The target is a type II toxin-antitoxin system RelE/ParE family toxin from Hafniaceae.

Target sequence: MQHGLEPRHWKPRNDLGAGVTEIRINEDNNQHRIIYVATFHECIYVLHCFVKKTQKTSQKDNEIVALRYQEIIKERSLKHG

Starting antibody Fv, with heavy (H:) and light (L:) chains each numbered sequentially: VH: QVQLQESGPGLVKPSETLSLTCTVSGGSISSGYHSWGWIRQPPGKGLEWIGSILLSVLPSYNPSLKSRVTISVDTSKNQFSLKMNSMTAADTAVYYCARHDSTLLPSGIPIIRFYLAYWGQGTLVTVSS VL: QSALTQPPSVSGAPGQRVAISCTGSSAYISAGSEVHWYQQLPRTAPKLLIYGNSKRPSGVPDRFSGSQSGTSASLVITGLQPEDEADYFCQSAEIPSLQAVFGTGTKVTVL

All structures and outcomes here are computational predictions, not measurements.

The first trial evaluates H:I112Y, which is predicted to bind more weakly than the starting design. In CDR-H3, H:Ile112 forms a backbone hydrogen bond with target strand residue Ile44 and rests against Ile44 and Val46. Tyrosine keeps these contacts, so the cause is unclear, though its larger, more polar ring may suit this aliphatic patch less well. The starting sequence remains the working design.

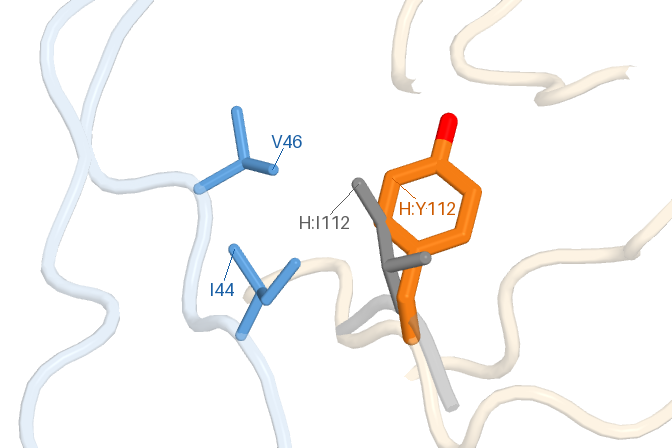
H:I112Y beside target Ile44 and Val46, with the old side chain gray, the new one orange and target residues blue. Here and below, any dashes link polar atoms that lie close in one sampled model; the discussion ignores those that don't recur across predictions.

Relative to the working design, H:I112F + L:I95L seems to strongly disfavor complex formation. Beforehand, L:Ile95 in CDR-L3 lies against target loop residues Ala38, His41 and Cys43. The variant cannot be placed reliably on the target, so neither replacement can be singled out, and both are dropped.

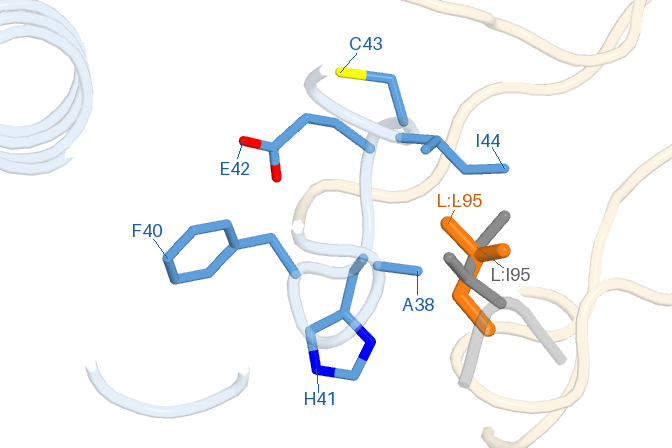
L:I95L near target Ala38, His41 and Cys43.

H:S107L is likely a setback. H:Ser107 in CDR-H3 only grazes Glu71 on the target helix. Leucine makes fuller contact, but H:Leu58 parts from target Leu5. Covering a charged group with a nonpolar one may be a poor exchange, and serine stays.

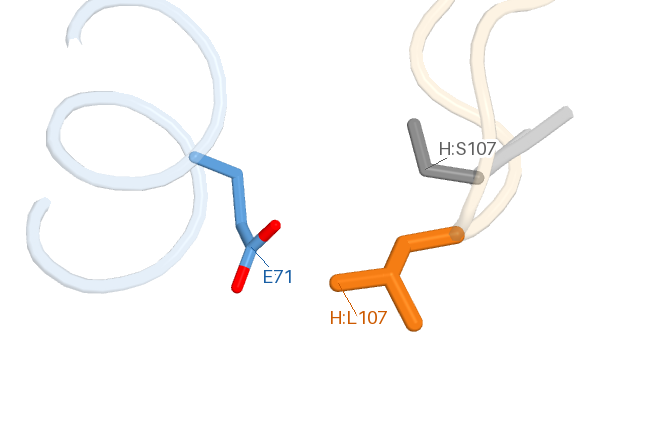
H:S107L beside target Glu71.

The next trial introduces H:L105W + H:I109Y in CDR-H3, and predicted binding declines. H:Trp105 keeps leucine's contact with target Tyr45 and also reaches Glu75. H:Tyr109 still lies on target Arg68 and Ile72 and adds a hydrogen bond to Glu71, but H:Tyr33 loses target Val46. Accommodating the rings may cost more than their added contacts return, and the pair is discarded.

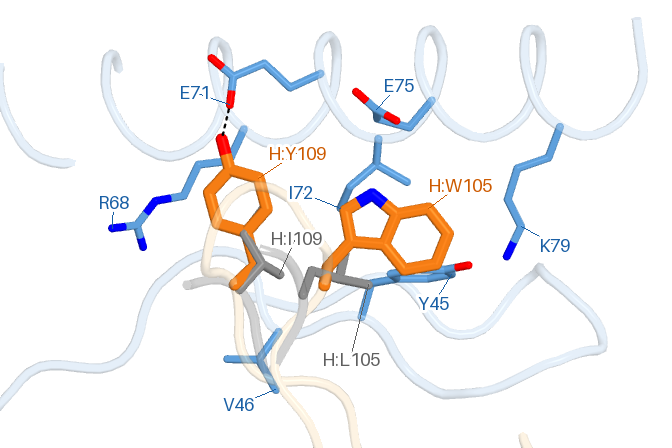
H:L105W + H:I109Y with target Tyr45, Arg68, Glu71, Ile72 and Glu75.

With H:L105W + H:I112W, the binder is predicted to bind far more weakly than the working design. The original residues meet target Ile44, Tyr45 and Val46, whereas the variant has no dependable binding arrangement. Crowding at H:112 would fit the earlier aromatic replacements there, although this pair does not isolate it. Neither tryptophan is kept.

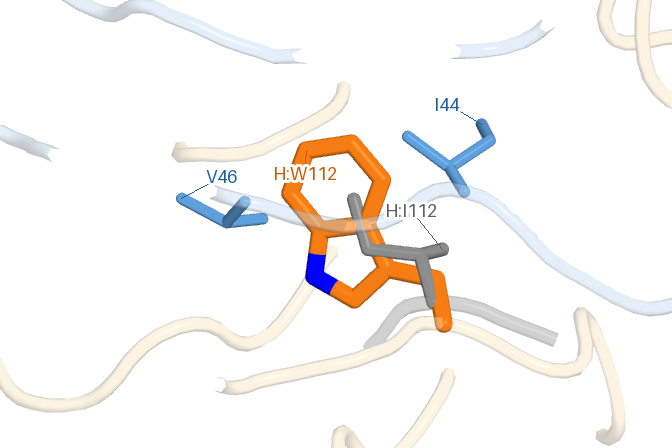
H:I112W beside target Ile44 and Val46.

L:I95M seems to leave predicted complex formation unaffected. Methionine retains target His41 and Cys43 but gives up Ala38. A flexible hydrophobic chain apparently serves about as well as a branched one here, and the working design is unchanged.

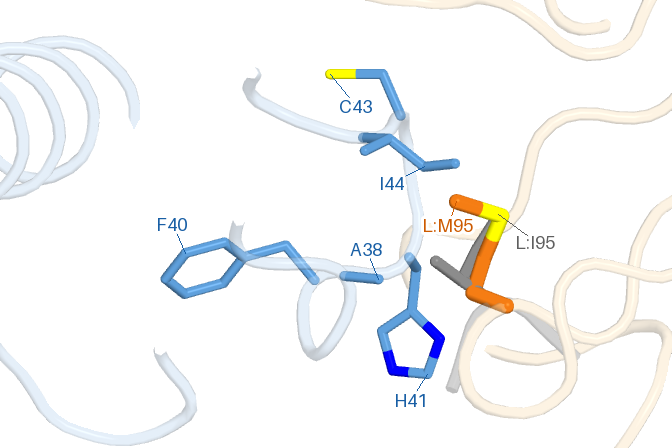
L:I95M near target Ala38, His41 and Cys43.

H:I109Y alone is likely a step backward. Isoleucine spans target Arg68 and Ile72, whereas tyrosine here holds only Arg68. H:Tyr33 and H:Leu58 also lose target Val46 and Leu5, respectively. Together with the earlier pair, this suggests that the helix prefers the compact isoleucine, which is retained.

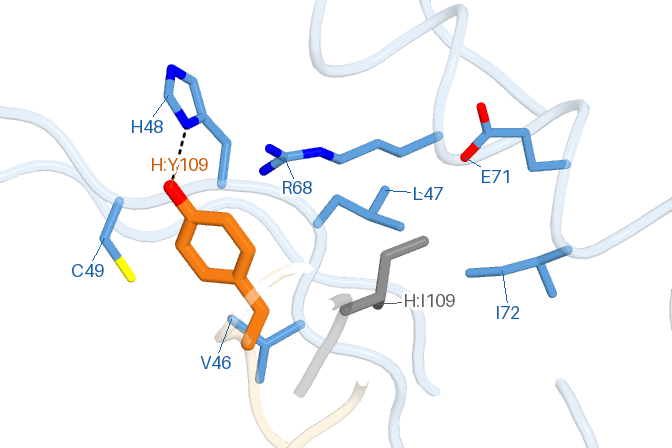
H:I109Y near target Arg68, Glu71 and Ile72.

The replacement L:E34S is made in CDR-L1, with essentially no change in predicted binding. Both side chains touch target Glu42. Removing one of two neighboring negative charges might help, but H:Tyr33 loses its packing against target Val46, as does H:Ile112 against target Ile44. These effects may cancel, and glutamate stays.

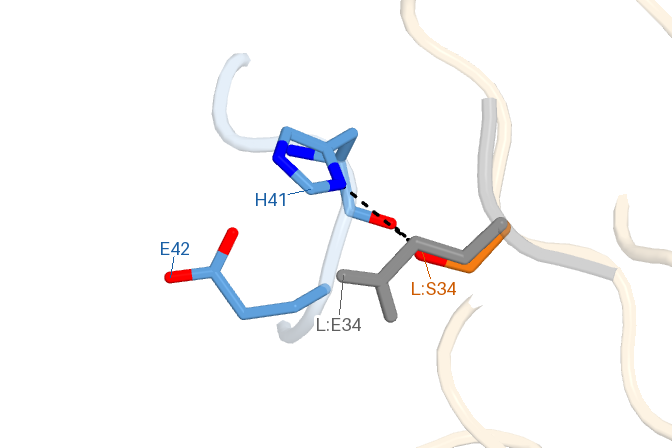
L:E34S near target His41 and Glu42, with the old binder overlaid on the new pose.

The next trial evaluates L:I95R, which is predicted to bind more strongly than the working design. Where isoleucine touches target Ala38, His41 and Cys43, arginine concentrates on His41, lying against it and forming a hydrogen bond. The binder also shifts, bringing H:Phe114 onto target Glu42 and Cys43. A long chain with a polar tip plausibly offers this loop something isoleucine and methionine cannot. L:Arg95 enters the working design.

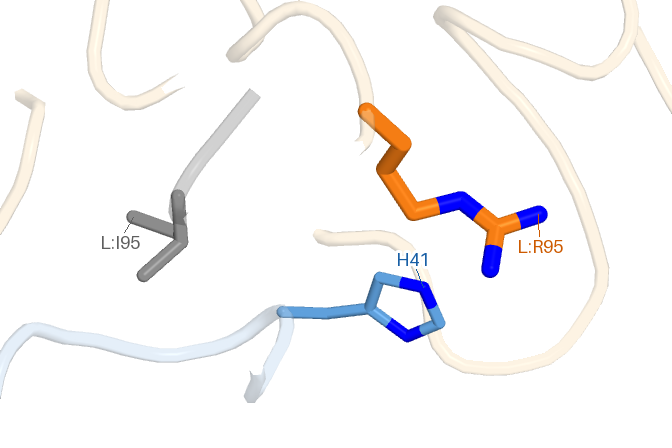
L:I95R beside target His41, with the old binder overlaid on the new pose.

Relative to this new working design, H:F114M + L:L98M seems to disfavor complex formation. H:Phe114 covers target Glu42, Cys43 and Ile44, while methionine merely brushes His41 and Glu42. L:Met98 keeps target Ala38 and Ile44 but loses leucine's reach to His3 and Leu5. The binder shifts and H:Pro59 meets target Gly4, apparently too little to offset the thinner packing. Both replacements are dropped.

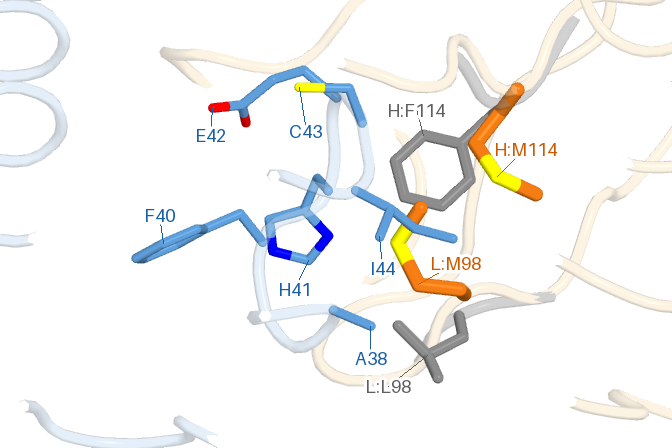
H:F114M + L:L98M near target Ala38, Glu42, Cys43 and Ile44, with the old binder overlaid on the new pose.

L:S97N is likely a setback. Serine in CDR-L3 lightly touches target His3, and asparagine finds no lasting partner. So small a difference in contacts does not readily explain the result. Serine is retained.

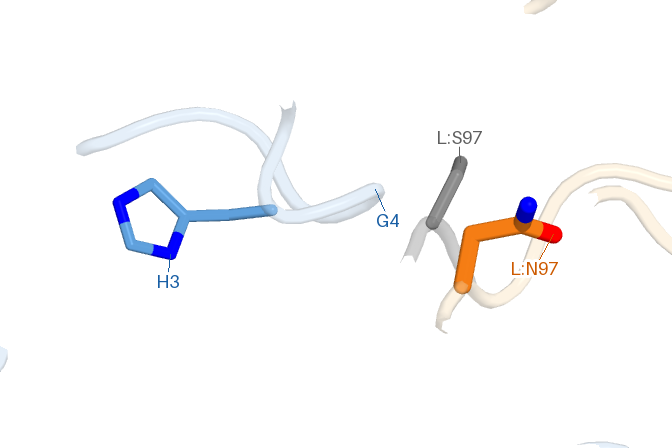
L:S97N near target His3 and Gly4.

The replacement H:I111H is made in CDR-H3, and predicted binding falls sharply. Histidine touches target Cys43 and Tyr45 just as isoleucine does, while H:Leu55 and H:Leu105 even gain target Ile34 and Glu75, respectively. The contacts alone do not account for the decline. Burying a polar ring at a hydrophobic site may be costly, and isoleucine stays.

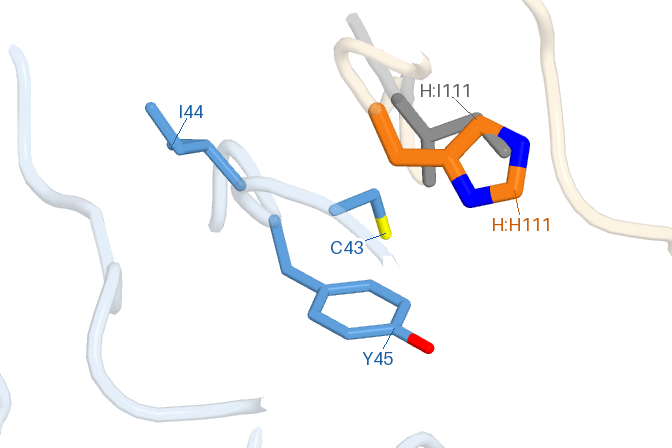
H:I111H beside target Cys43, Ile44 and Tyr45.

With H:I112L + L:P96Y, the binder is expected to bind far more weakly than the working design. Beforehand, H:Ile112 bonds to the target strand and L:Pro96 has no stable target contact; afterward, no trustworthy complex emerges. Losing isoleucine's strand-favoring β-branch or proline's restraint on CDR-L3 could be responsible. Neither replacement is kept.

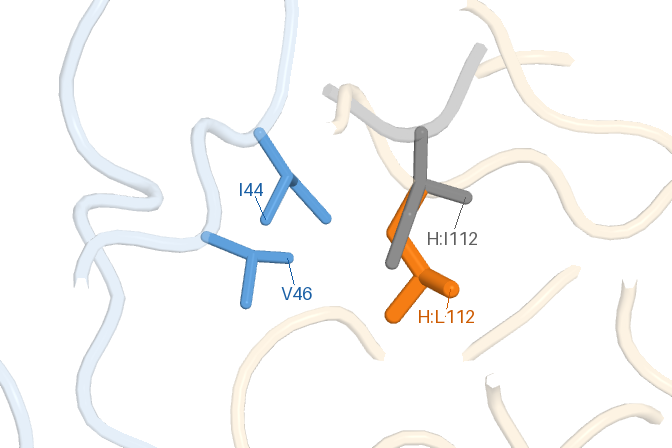
H:I112L beside target Ile44 and Val46.

Relative to the working design, H:L105I + H:P110I seems to favor complex formation. H:Ile110 preserves proline's backbone hydrogen bond and packing with target Val46, while H:Ile105 leaves target Tyr45 and just skims Glu71. Nearby, H:Ser107 gains a backbone hydrogen bond to target Arg68 and a hydrogen bond to Glu71, and H:Leu55 meets target Ile34. CDR-H3 may settle better against the helix, though neither replacement can take the credit alone. Both are carried forward.

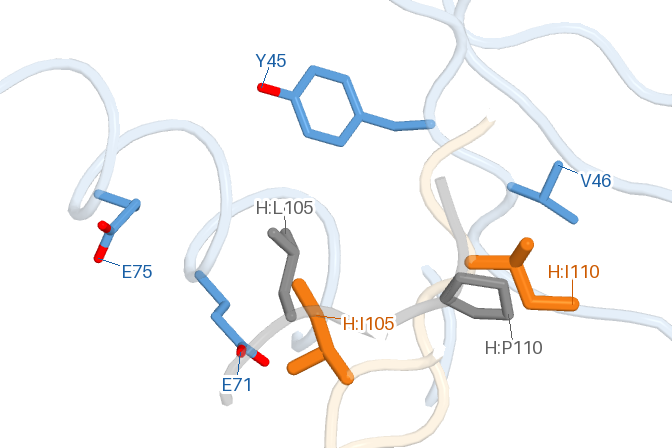
H:L105I + H:P110I with target Tyr45, Val46 and Glu71.

H:Y61K + L:S26T is likely a wash. Neither tyrosine nor lysine at H:61 in CDR-H2 engages the target steadily, and threonine in CDR-L1 loses serine's faint contact with target His41. H:Ile112 regains packing against target Ile44 without evident benefit. Both replaced positions appear peripheral, and the working design is unchanged.

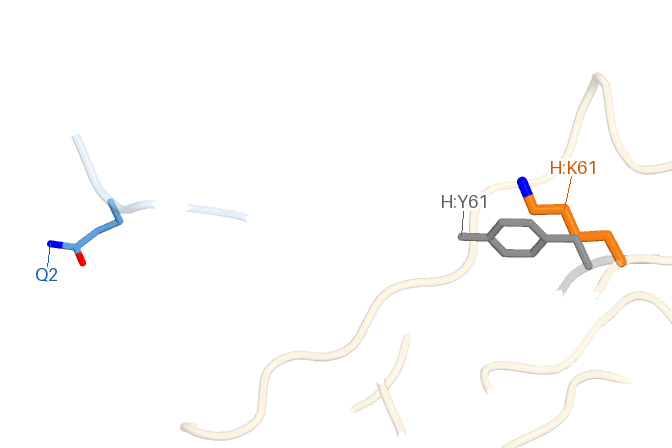
H:Y61K near target Gln2.

The best design overall carries H:L105I + H:P110I + L:I95R and is predicted to bind far better than the starting design, with a confidently modelled interface.

Final sequence: VH: QVQLQESGPGLVKPSETLSLTCTVSGGSISSGYHSWGWIRQPPGKGLEWIGSILLSVLPSYNPSLKSRVTISVDTSKNQFSLKMNSMTAADTAVYYCARHDSTLIPSGIIIIRFYLAYWGQGTLVTVSS VL: QSALTQPPSVSGAPGQRVAISCTGSSAYISAGSEVHWYQQLPRTAPKLLIYGNSKRPSGVPDRFSGSQSGTSASLVITGLQPEDEADYFCQSAERPSLQAVFGTGTKVTVL

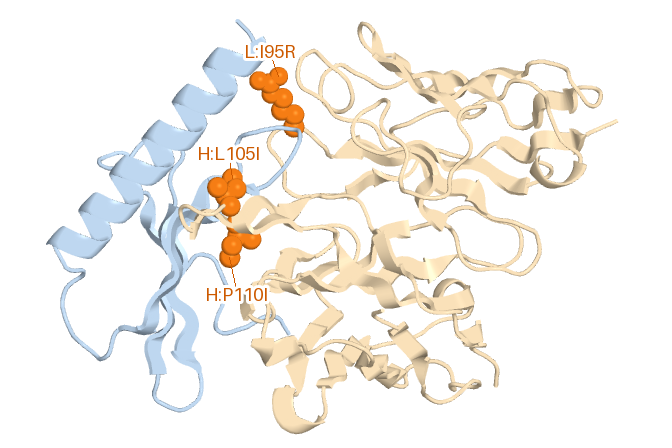
The final complex, with the target pale blue, the binder pale orange and the side chains changed by H:L105I + H:P110I + L:I95R as orange spheres.

Against this target, the predictions favor a CDR-H3 with branched aliphatic side chains from H:109 to H:112. H:Ile110 and H:Ile112 pair with the backbone of target Val46 and Ile44, H:Ile111 covers target Cys43 and Tyr45, and H:Ile109 rests on the helix, where the small, polar H:Ser107 supplies hydrogen bonds. The benefit of H:Ile110 is seen only together with H:Ile105.

Around the target loop, the predictions favor a long hydrogen-bond donor, L:Arg95, for target His41, supported by the aromatic H:Phe114 and aliphatic L:Leu98. They argue against aromatic rings at H:109 and H:112, histidine at H:111, leucine at H:107, and paired methionines at H:114 and L:98. Side-chain fit and chemistry appear to matter more than simply adding contacts.